# Reading a Nanobody Interface, One Mutant at a Time

The target is a gamma-butyrobetaine hydroxylase-like N-terminal domain-containing protein from Planctomycetota, and the sequence shown may be one domain of it. The binder is a nanobody, a single antibody domain that usually grips its target through three loops: CDR1, CDR2 and CDR3.

Target sequence: MPTADPTDIFEASPSELGITWKDGHRSVYSLHHLRISCPCATCNDLRGKYGPLVINRDTIRLKGVEPTGRYALQLLWNDGHQTGIYAWEFLREICSCPECAKKGAAKS

Starting binder sequence: EVQLVESGGGLVQAGGSLRLSCAASGSISSNHFMGWYRQAPGKQRVVVASIFGERLIFYSNSVKGRFTISRDNAKNTVYLQMNSLKPEDTAVYYCWLWQIGSPRYWGQGTQVTVSS

Backbone model:
């Protein structure tokens, strides 16, 4: 099983966040993908009630990133949303590269 | 353990400039974040700027365009160049370092006072 043990966090493009992992895997996340995947209770409720979140892909940006505990980041969004705590394990699970997307689809 | 020592604070007139430095020592991994918070009298400590690796940089809106964060990885040192200072920038400035698997480490703070 791939570990969720990051070795670097970087800006892959103006609208993409990148993470390299100890096992050599490289994840690139669109900021839109990260925002619609927010794991906070409010966003989980909204997805449960209304389906996928509707977020403007062209304008969503990070306002900041705050370490949270030992194993997570709080992402602060320019739409004012800031309640999402993204654990490393969660970030690895939502990696959208072709290999990881196949695994995520099979699990659902 | 990681120790952080800030320097470069002081008293400056509005419109002036200061450069803060923060040197980290101890058991520091290659994958770490550094940044600056500030705490004005009677207020909570708030973010100023952060730097992840070489290029992932964030600024609070109140300092964007006036402050520049940078780092020297060989010296494990982060800097904050503060230009066009305003009285509202008066605060104790704290540097921090975070590495995966550890709590965030904080410096003791350096006072910046901007007179009108």
């Amino acid at each position: 099983m791939p570990t969720a043990d990051p070795t670097d966090i970087f800006e892959a493009s103006p609208s993409e966040l990148g993470i390299t992992w100890k096992d050599g895997h490289r994840s690139v996340y669109s900021l839109h993908h990260l925002r619609i995947s927010c794991p906070c209770a409010t966003c989980n409720d909204l997805r449960g009630k209304y389906g996928p979140l509707v977020i403007n892909r062209d304008t969503i940006r990070l306002k900041g990133v705050e370490p949270t505990g030992r194993y997570a980041l709080q992402l602060l969004w320019n739409d004012g949303h800031q309640t999402g705590i993204y654990a490393w394990e969660f970030l690895r699970e939502i990696c959208s590269c072709p290999e990881c997307a196949k695994k995520g689809a099979a699990k659902s | 353990e990681v120790q952080l020592v800030e320097s470069g604070g002081g008293l400056v007139q509005a419109g002036g400039s200061l450069r803060l430095s923060c040197a980290a020592s101890g058991s520091i991994s290659s994958n770490h974040f550094m940044g600056w918070y500030r705490q004005a009298p009677g207020k909570q400590r708030v973010v100023v700027a952060s730097i992840f690796g070489e290029r992932l940089i964030f600024y609070s809106n109140s300092v964007k365009g006036r402050f520049t964060i940078s780092r020297d990885n060989a010296k494990n040192t982060v800097y904050l160049q503060m230009n066009s200072l305003k009285p509202e920038d008066t605060a104790v400035y704290y540097c921090w370092l975070w590495q995966i698997g550890s709590p965030r480490y904080w410096g003791q703070g350096t006072q910046v006072t901007v007179s009108s």

Everything below, structures and outcomes alike, is a structure model's opinion of the interface; nothing has been measured in a laboratory. Residues are numbered sequentially along each chain, not by an antibody scheme.

The site on the target is mostly strand. One stretch runs from Pro6 to Glu11, with Leu17 nearby. Another runs from Leu62 to Leu73, and Trp88 adds a broad aromatic surface from a helix. Much of this is oily, but Glu66 offers a negative charge, and exposed backbone offers hydrogen bonds.

The starting binder meets it with all three loops. In CDR1, Asn31 hydrogen-bonds to the backbone of target Pro6 and Phe33 packs on target Ile9. In CDR2, Phe52, Leu56 and Phe58 cover target Val65, Leu17 and the Leu62–Val65 stretch. In CDR3, Trp98 and Ile100 both reach target Trp88, Gly101 pairs backbone to backbone with target Arg70, and Arg104 forms a salt bridge with target Glu66. Framework Tyr37 also hydrogen-bonds to Glu66.

Each mutant below is built on the template, meaning the best design so far. Try to answer each question before reading on.

## 1. N31G + W98F + I100L

What happens to affinity for the target when N31G + W98F + I100L, one mutation in CDR1 and two in CDR3, is introduced into the binder?

Result: Affinity is predicted to fall, and the template stays as it was. Asn31 loses its hydrogen bond to the backbone of target Pro6, and Gly31 makes only slight contact with Asp8 and Ile9. Trp98 had packed on target Pro67, Arg70, Leu73 and Trp88 while bonding to the backbone of Gly69; Phe98 keeps only Pro67 and Leu73. Leu100 actually touches more of the target than Ile100 did, and the binder shifts in its placement. A likely reason is that the smaller ring at 98 covers less surface, though the three mutations cannot be separated.

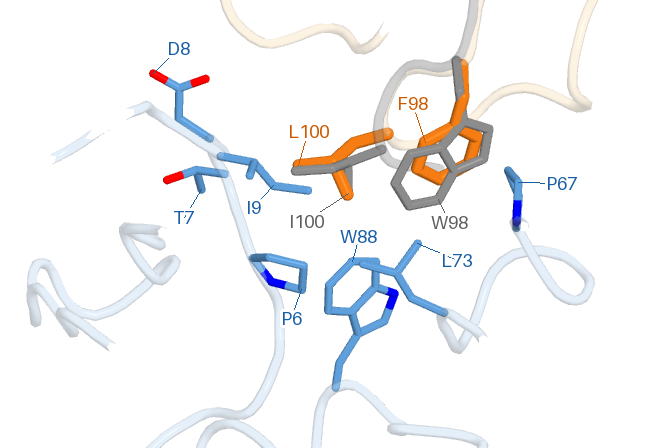
W98F and I100L with target residues including Pro6, Ile9, Pro67, Leu73 and Trp88; the old side chains are gray, the new ones orange and the target's residues blue, with the old binder laid onto the new pose. Each close-up shows one of several predicted models, with close polar atoms joined by dashes; some don't hold up in repeat predictions, and the text doesn't count them.

## 2. L56K + I100L

Characterise the binding outcome of L56K + I100L, which pairs a CDR2 mutation with a CDR3 mutation.

Result: Strongly impaired binding, according to the prediction, so the template is kept. Leu56 had packed on target Leu17, and Ile100 on target Pro6 and Trp88. In the mutant the model cannot settle on a placement, so no new contacts can be trusted. I100L also appeared in the previous mutant, which kept a readable interface, so suspicion leans towards L56K: a charged lysine probably suits oily Leu17 poorly. That remains an inference, since the two mutations arrive together.

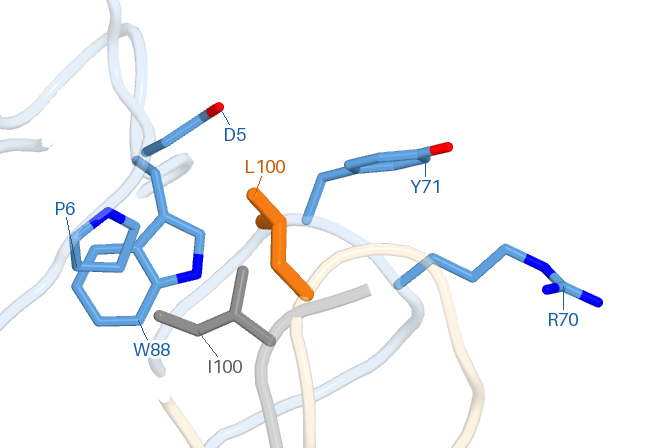
I100L in CDR3, with target residues Asp5, Pro6, Arg70, Tyr71 and Trp88.

## 3. F58L + S102M

Does F58L + S102M, one mutation in CDR2 and one in CDR3, strengthen the binding of the binder to the target?

Result: No, predicted binding gets much weaker, and the template is unchanged. Phe58 had lain across target Leu62, Lys63, Gly64 and Val65, while Ser102 only brushed Gly69 and Arg70. The modelled interface is now too uncertain to read. Leucine is still oily but smaller than phenylalanine, and methionine is bulkier than serine. Either change could matter, and this mutant alone cannot say which does.

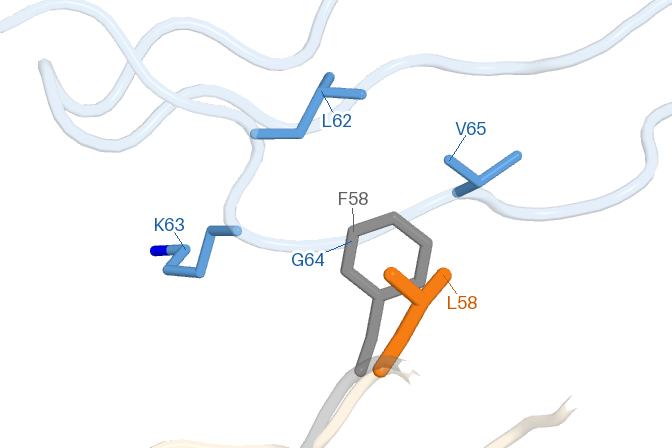
F58L with target residues Leu62, Lys63, Gly64 and Val65, the mutant laid onto the earlier design's pose.

## 4. F58L + Y59R

What happens to affinity for the target when F58L + Y59R, two neighbouring CDR2 mutations, is introduced into the binder?

Result: Affinity is predicted to fall sharply, and the template carries on unaltered. Phe58 provided the broad contact with target Leu62 through Val65, and Tyr59 lightly touched target Lys63. Again the model offers no dependable placement. Arginine beside Lys63 would put two positive charges near each other, a plausible source of trouble, but F58L is present too and the blame cannot be divided.

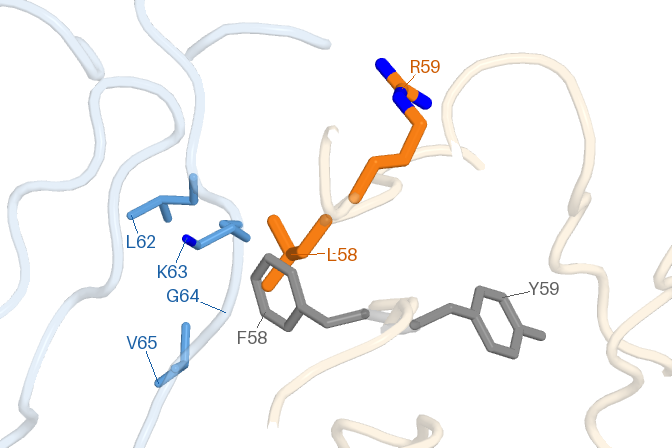
F58L and Y59R with target residues Leu62, Lys63, Gly64 and Val65.

## 5. L56W + I100N + G101D

Characterise the binding outcome of L56W + I100N + G101D, with one mutation in CDR2 and two in CDR3.

Result: Severely impaired binding is predicted, and the template remains in place. Three contacts are disturbed at once: Leu56 on target Leu17, Ile100 on target Pro6 and Trp88, and the backbone pairing of Gly101 with target Arg70. None can be traced in the mutant, whose placement is unreliable. Asparagine is polar where isoleucine was oily, which probably fits Pro6 and Trp88 less well, but the trio gives no way to rank its members.

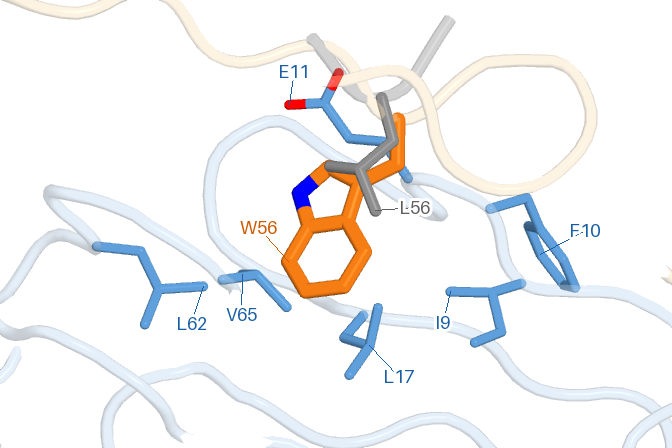
L56W with target residues including Ile9, Phe10, Glu11, Leu17, Leu62 and Val65.

## 6. L56F + S102L

Does L56F + S102L, again joining CDR2 and CDR3, strengthen the binding of the binder to the target?

Result: No, binding is expected to get weaker, so the template stands. This time the interface can be read. Phe56 keeps the contact with target Leu17 and adds Glu11, while Leu102 touches Gly69 and Arg70 as lightly as Ser102 did. Ile100 also gains Ile9. Yet the binder shifts, and Gly101 loses its backbone pairing with target Arg70. That loss may outweigh the added packing, though which mutation causes the shift is unknown.

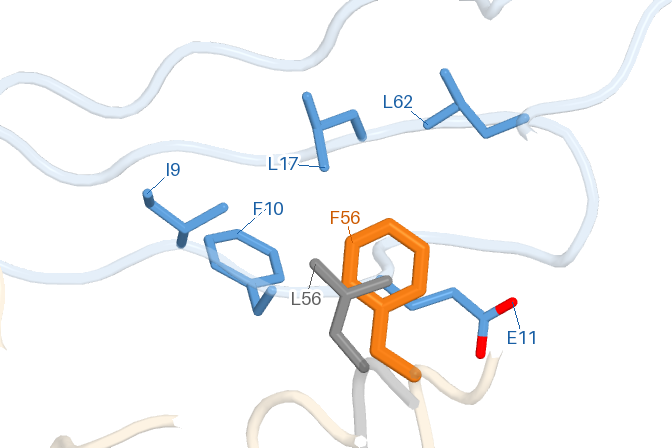
L56F with target residues Ile9, Phe10, Glu11, Leu17 and Leu62.

## 7. F33R

What happens to affinity for the target when F33R, a single CDR1 mutation, is introduced into the binder?

Result: Affinity is predicted to drop steeply, and the template is retained. Phe33 had packed on target Ile9; with Arg33 the model finds no placement it trusts. Because this mutation stands alone, the outcome belongs to it. The likely reason is charge: arginine is a poor replacement for an oily ring against isoleucine.

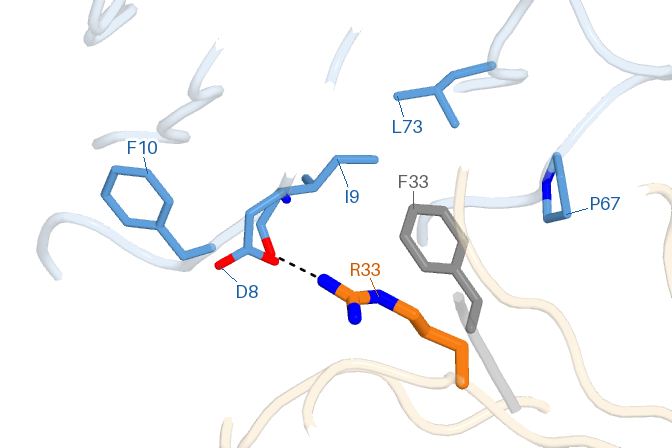
F33R with target residues Asp8, Ile9, Phe10, Pro67 and Leu73.

## 8. F58L

Characterise the binding outcome of F58L, the CDR2 mutation seen twice already, now on its own.

Result: Impaired binding is predicted, and the template does not change. Leu58 still packs on target Leu62, Lys63 and Gly64 but loses Val65. The binder moves: Asn31 gains a hydrogen bond to Asp8 and Phe33 reaches Val65, while Trp98 loses its bond to the backbone of Gly69 and Gly101 its backbone pairing with Arg70. The smaller side chain probably fills this patch less well. The loss is plain but smaller than in the two pairs containing F58L, so S102M and Y59R, or their combination with it, probably add harm.

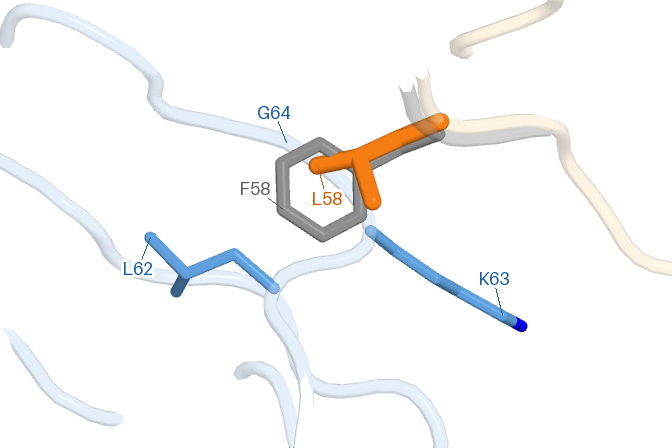
F58L with target residues Leu62, Lys63 and Gly64, the old binder laid onto the new pose.

## 9. N31F + F33Y + E54S

Does N31F + F33Y + E54S, with two mutations in CDR1 and one in CDR2, strengthen the binding of the binder to the target?

Result: Yes, by a wide margin in the prediction, and this mutant becomes the new template. Asn31 had a single hydrogen bond to the backbone of Pro6; Phe31 packs on target Pro6, Thr7, Asp8, Ile9 and Trp88. Tyr33 leaves Ile9, packs on Val65 and Pro67, and hydrogen-bonds to the backbone of Val65. Glu54 had no steady contact, whereas Ser54 hydrogen-bonds to Asp8. Phe52 also gains Leu73 and Trp88. A large aromatic ring at 31 plausibly suits this oily surface, and removing Glu54 takes a negative charge away from Asp8. The shares of credit remain unknown.

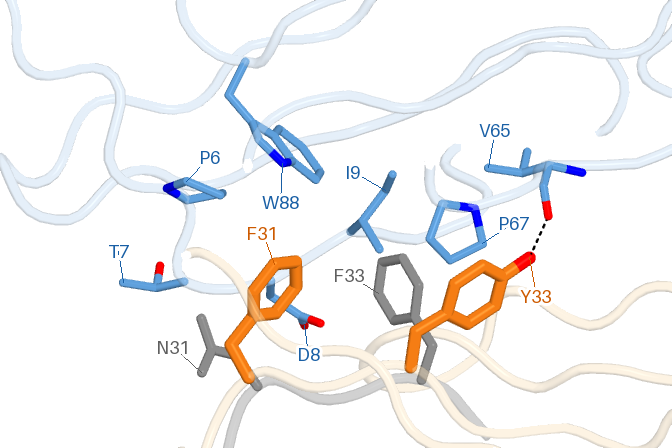
N31F and F33Y with target residues Pro6, Thr7, Asp8, Ile9, Val65, Pro67 and Trp88.

## 10. F52I + I100A

What happens to affinity for the target when F52I + I100A, one mutation in CDR2 and one in CDR3, is introduced into the binder?

Result: Affinity is predicted to fall heavily, and the template from the previous section holds. Phe52 had packed on target Ile9, Leu73 and Trp88; Ile52 packs on Val65 instead. Ile100 had covered Pro6, Tyr71 and Trp88, but Ala100 only grazes Arg70 and Trp88. Both mutations shrink an oily side chain, and the likely cost is lost coverage around Trp88. Their separate effects are not known.

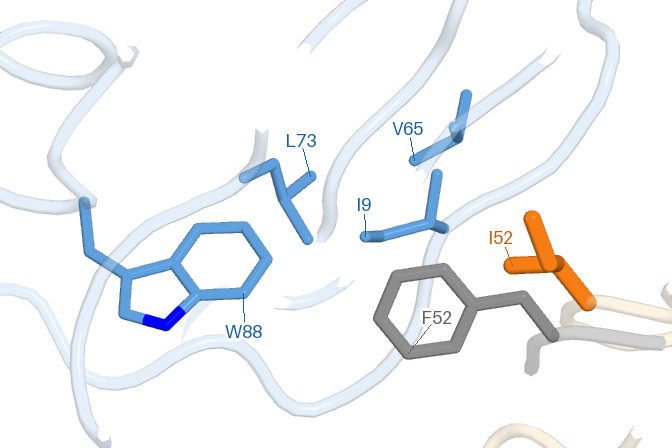
F52I with target residues Ile9, Val65, Leu73 and Trp88.

## 11. F31Y + S54T + L56Y

Characterise the binding outcome of F31Y + S54T + L56Y, a CDR1 mutation with two in CDR2.

Result: Badly impaired binding, by the model's estimate, so the template is kept. Phe31 had its broad contact from Pro6 to Ile9 and onto Trp88, Ser54 its hydrogen bonds to Asp8, and Leu56 its packing on Ile9 and Leu17. No reliable placement survives to show what replaces them. Two of the mutations add a polar hydroxyl to an oily contact, which may be unwelcome, but the contacts cannot confirm it.

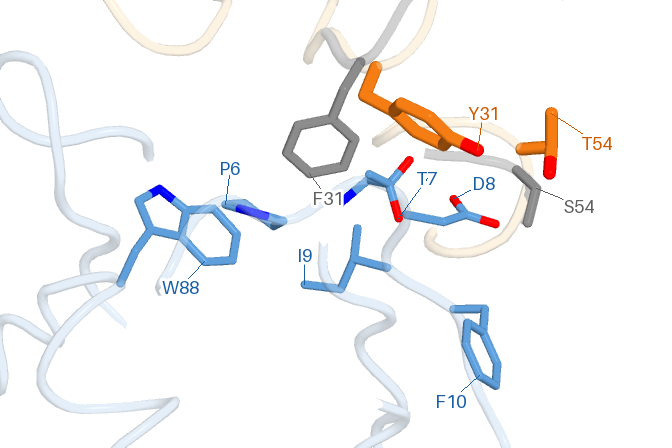
F31Y and S54T with target residues including Pro6, Thr7, Asp8, Ile9, Phe10 and Trp88, the mutant laid onto the earlier design's pose.

## 12. R55G + I57T

Does R55G + I57T, two mutations in CDR2, strengthen the binding of the binder to the target?

Result: Yes, predicted binding improves, and this mutant is the new template. Arg55 had only skimmed target Ile9 and Ile57 touched nothing steadily; neither Gly55 nor Thr57 makes a steady contact. The changes appear around them. Ser54 gives up its backbone hydrogen bond to Asp8, but its side chain now bonds to the backbone of Ile9 and it packs on Phe10. Val47 reaches Glu66, while Phe52 loses Leu73 and Trp88. With gains and losses mixed, the contacts do not clearly explain the improvement.

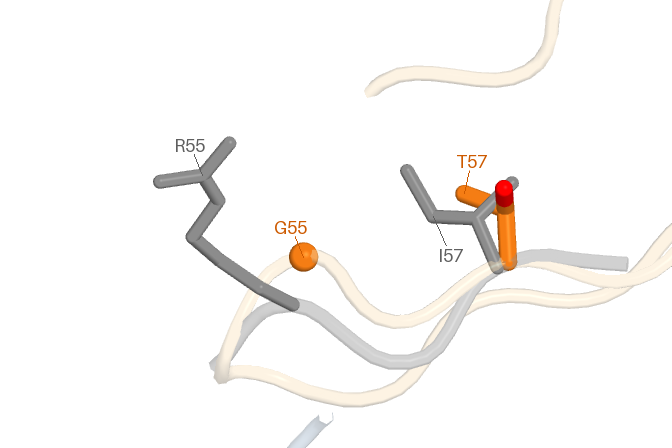
R55G and I57T in CDR2; no target residue is close enough to be drawn.

## 13. H32N

What happens to affinity for the target when H32N, a single CDR1 mutation, is introduced into the binder?

Result: Affinity is predicted to rise, and the mutant takes over as the template. Neither His32 nor Asn32 has a steady contact with the target. Elsewhere, Leu56 now packs on Ile9 and Trp98 on Ala72. The gain belongs to this mutation, but it must act indirectly, and the contacts do not show how.

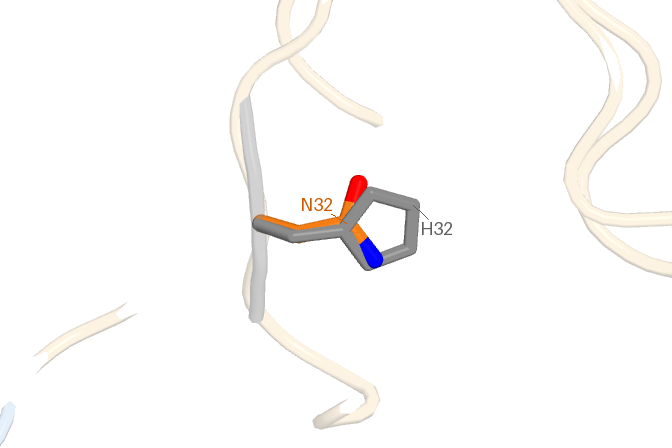
H32N in CDR1; no target residue is close enough to be drawn.

## 14. L56Y + Y59L

Characterise the binding outcome of L56Y + Y59L, both in CDR2.

Result: Greatly impaired binding is predicted, leaving the template untouched. Leu56 had packed on target Ile9 and Phe10, and Tyr59 lightly touched Lys63. The mutant has no placement firm enough to interpret. L56Y has now appeared in two mutants with large predicted losses, which suggests the bulkier, more polar tyrosine fits poorly, though it had company both times.

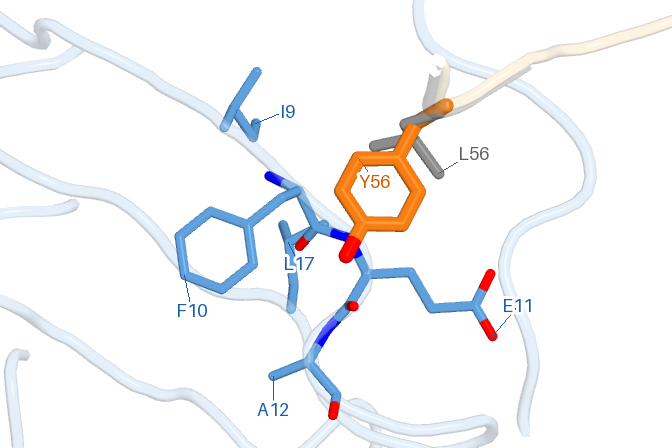
L56Y with target residues including Ile9, Phe10, Glu11, Ala12 and Leu17, the mutant laid onto the earlier design's pose.

## 15. W98M + I100W

Does W98M + I100W, two mutations in CDR3, strengthen the binding of the binder to the target?

Result: No, binding is modelled as far weaker, and the template is preserved. Trp98 had packed on target Pro67, Arg70, Ala72, Leu73 and Trp88 and bonded to the backbone of Gly69, while Ile100 covered Pro6, Tyr71 and Trp88. The mutant's placement is too doubtful to read. Methionine lacks the broad aromatic ring of tryptophan, and moving that bulk to position 100 apparently does not compensate.

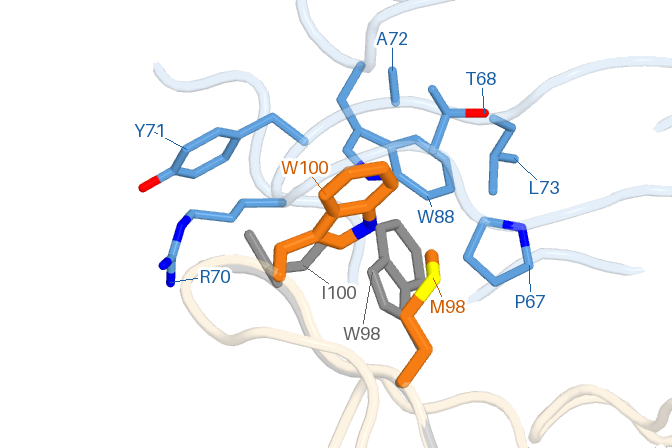
W98M and I100W with target residues including Pro67, Arg70, Tyr71, Leu73 and Trp88, the mutant laid onto the earlier design's pose.

## 16. F31W + S102D

What happens to affinity for the target when F31W + S102D, one mutation in CDR1 and one in CDR3, is introduced into the binder?

Result: Affinity is predicted to decline, and the template is not replaced. Trp31 still packs on target Thr7, Asp8, Ile9 and Trp88 but loses Pro6. Asp102 touches Gly69 and Arg70 as lightly as Ser102 did, and Leu56 loses Ile9. The larger ring at 31 may fit less neatly than phenylalanine, but the pair leaves that unproven.

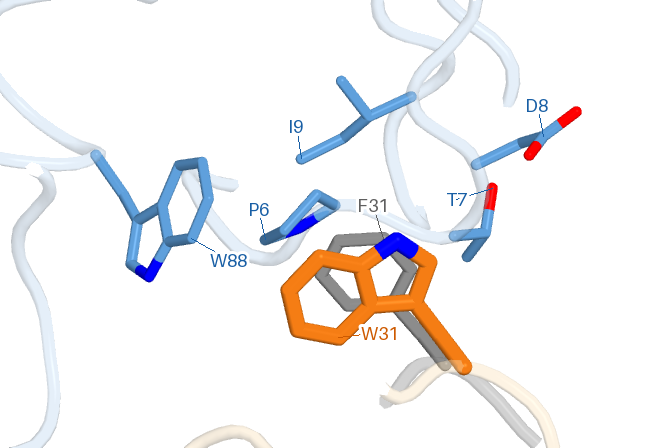
F31W with target residues Pro6, Thr7, Asp8, Ile9 and Trp88.

## The design that remains

The best design is the H32N mutant, which carries N31F + H32N + F33Y + E54S + R55G + I57T relative to the start. Its predicted binding is far better than the starting design's, and its modelled interface is confident.

Final binder sequence: EVQLVESGGGLVQAGGSLRLSCAASGSISSFNYMGWYRQAPGKQRVVVASIFGSGLTFYSNSVKGRFTISRDNAKNTVYLQMNSLKPEDTAVYYCWLWQIGSPRYWGQGTQVTVSS

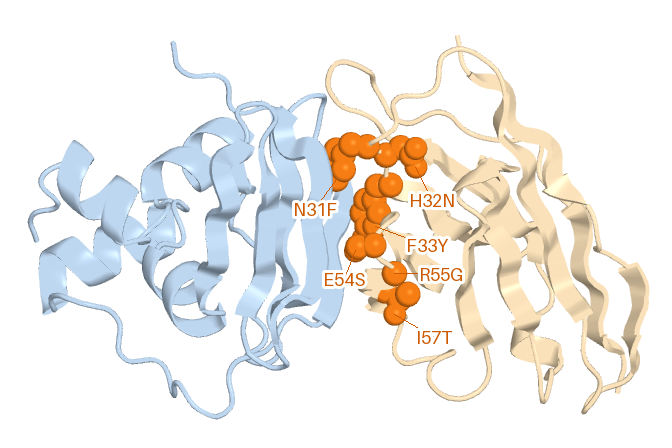
The whole final complex, with the target in pale blue, the binder in pale orange, and the side chains that differ from the start as orange spheres.

## What this target wants from a binder

The predictions favor oily, well-fitted side chains across the target's strands and Trp88. At position 31, phenylalanine covers Pro6 through Ile9 and Trp88; tyrosine and tryptophan there appear only in losing mutants, always with partners. Position 33 favors tyrosine, which pairs packing with a hydrogen bond to the backbone of Val65, while arginine, tested alone, is strongly disfavored.

In CDR2, Phe58 is best kept, since leucine alone costs predicted affinity. Leu56 also looks worth keeping: lysine, tryptophan, phenylalanine and tyrosine all sit in losing mutants, though never alone. Phe52 probably needs its aromatic bulk. Serine at 54 gives small, polar contacts near Ile9 and Phe10.

In CDR3, Trp98 and Ile100 form the oily core near Trp88, and every replacement tried sits in a losing combination. Gly101 supplies backbone pairing with Arg70. Tyr37 and Arg104, never varied here, answer the charge of Glu66.

Avoid placing charge against the oily patch or trimming the large side chains that cover it. Positions 32, 55 and 57 carry a subtler lesson: residues without steady target contact can still shift the prediction, so they deserve testing even when the contacts cannot say why.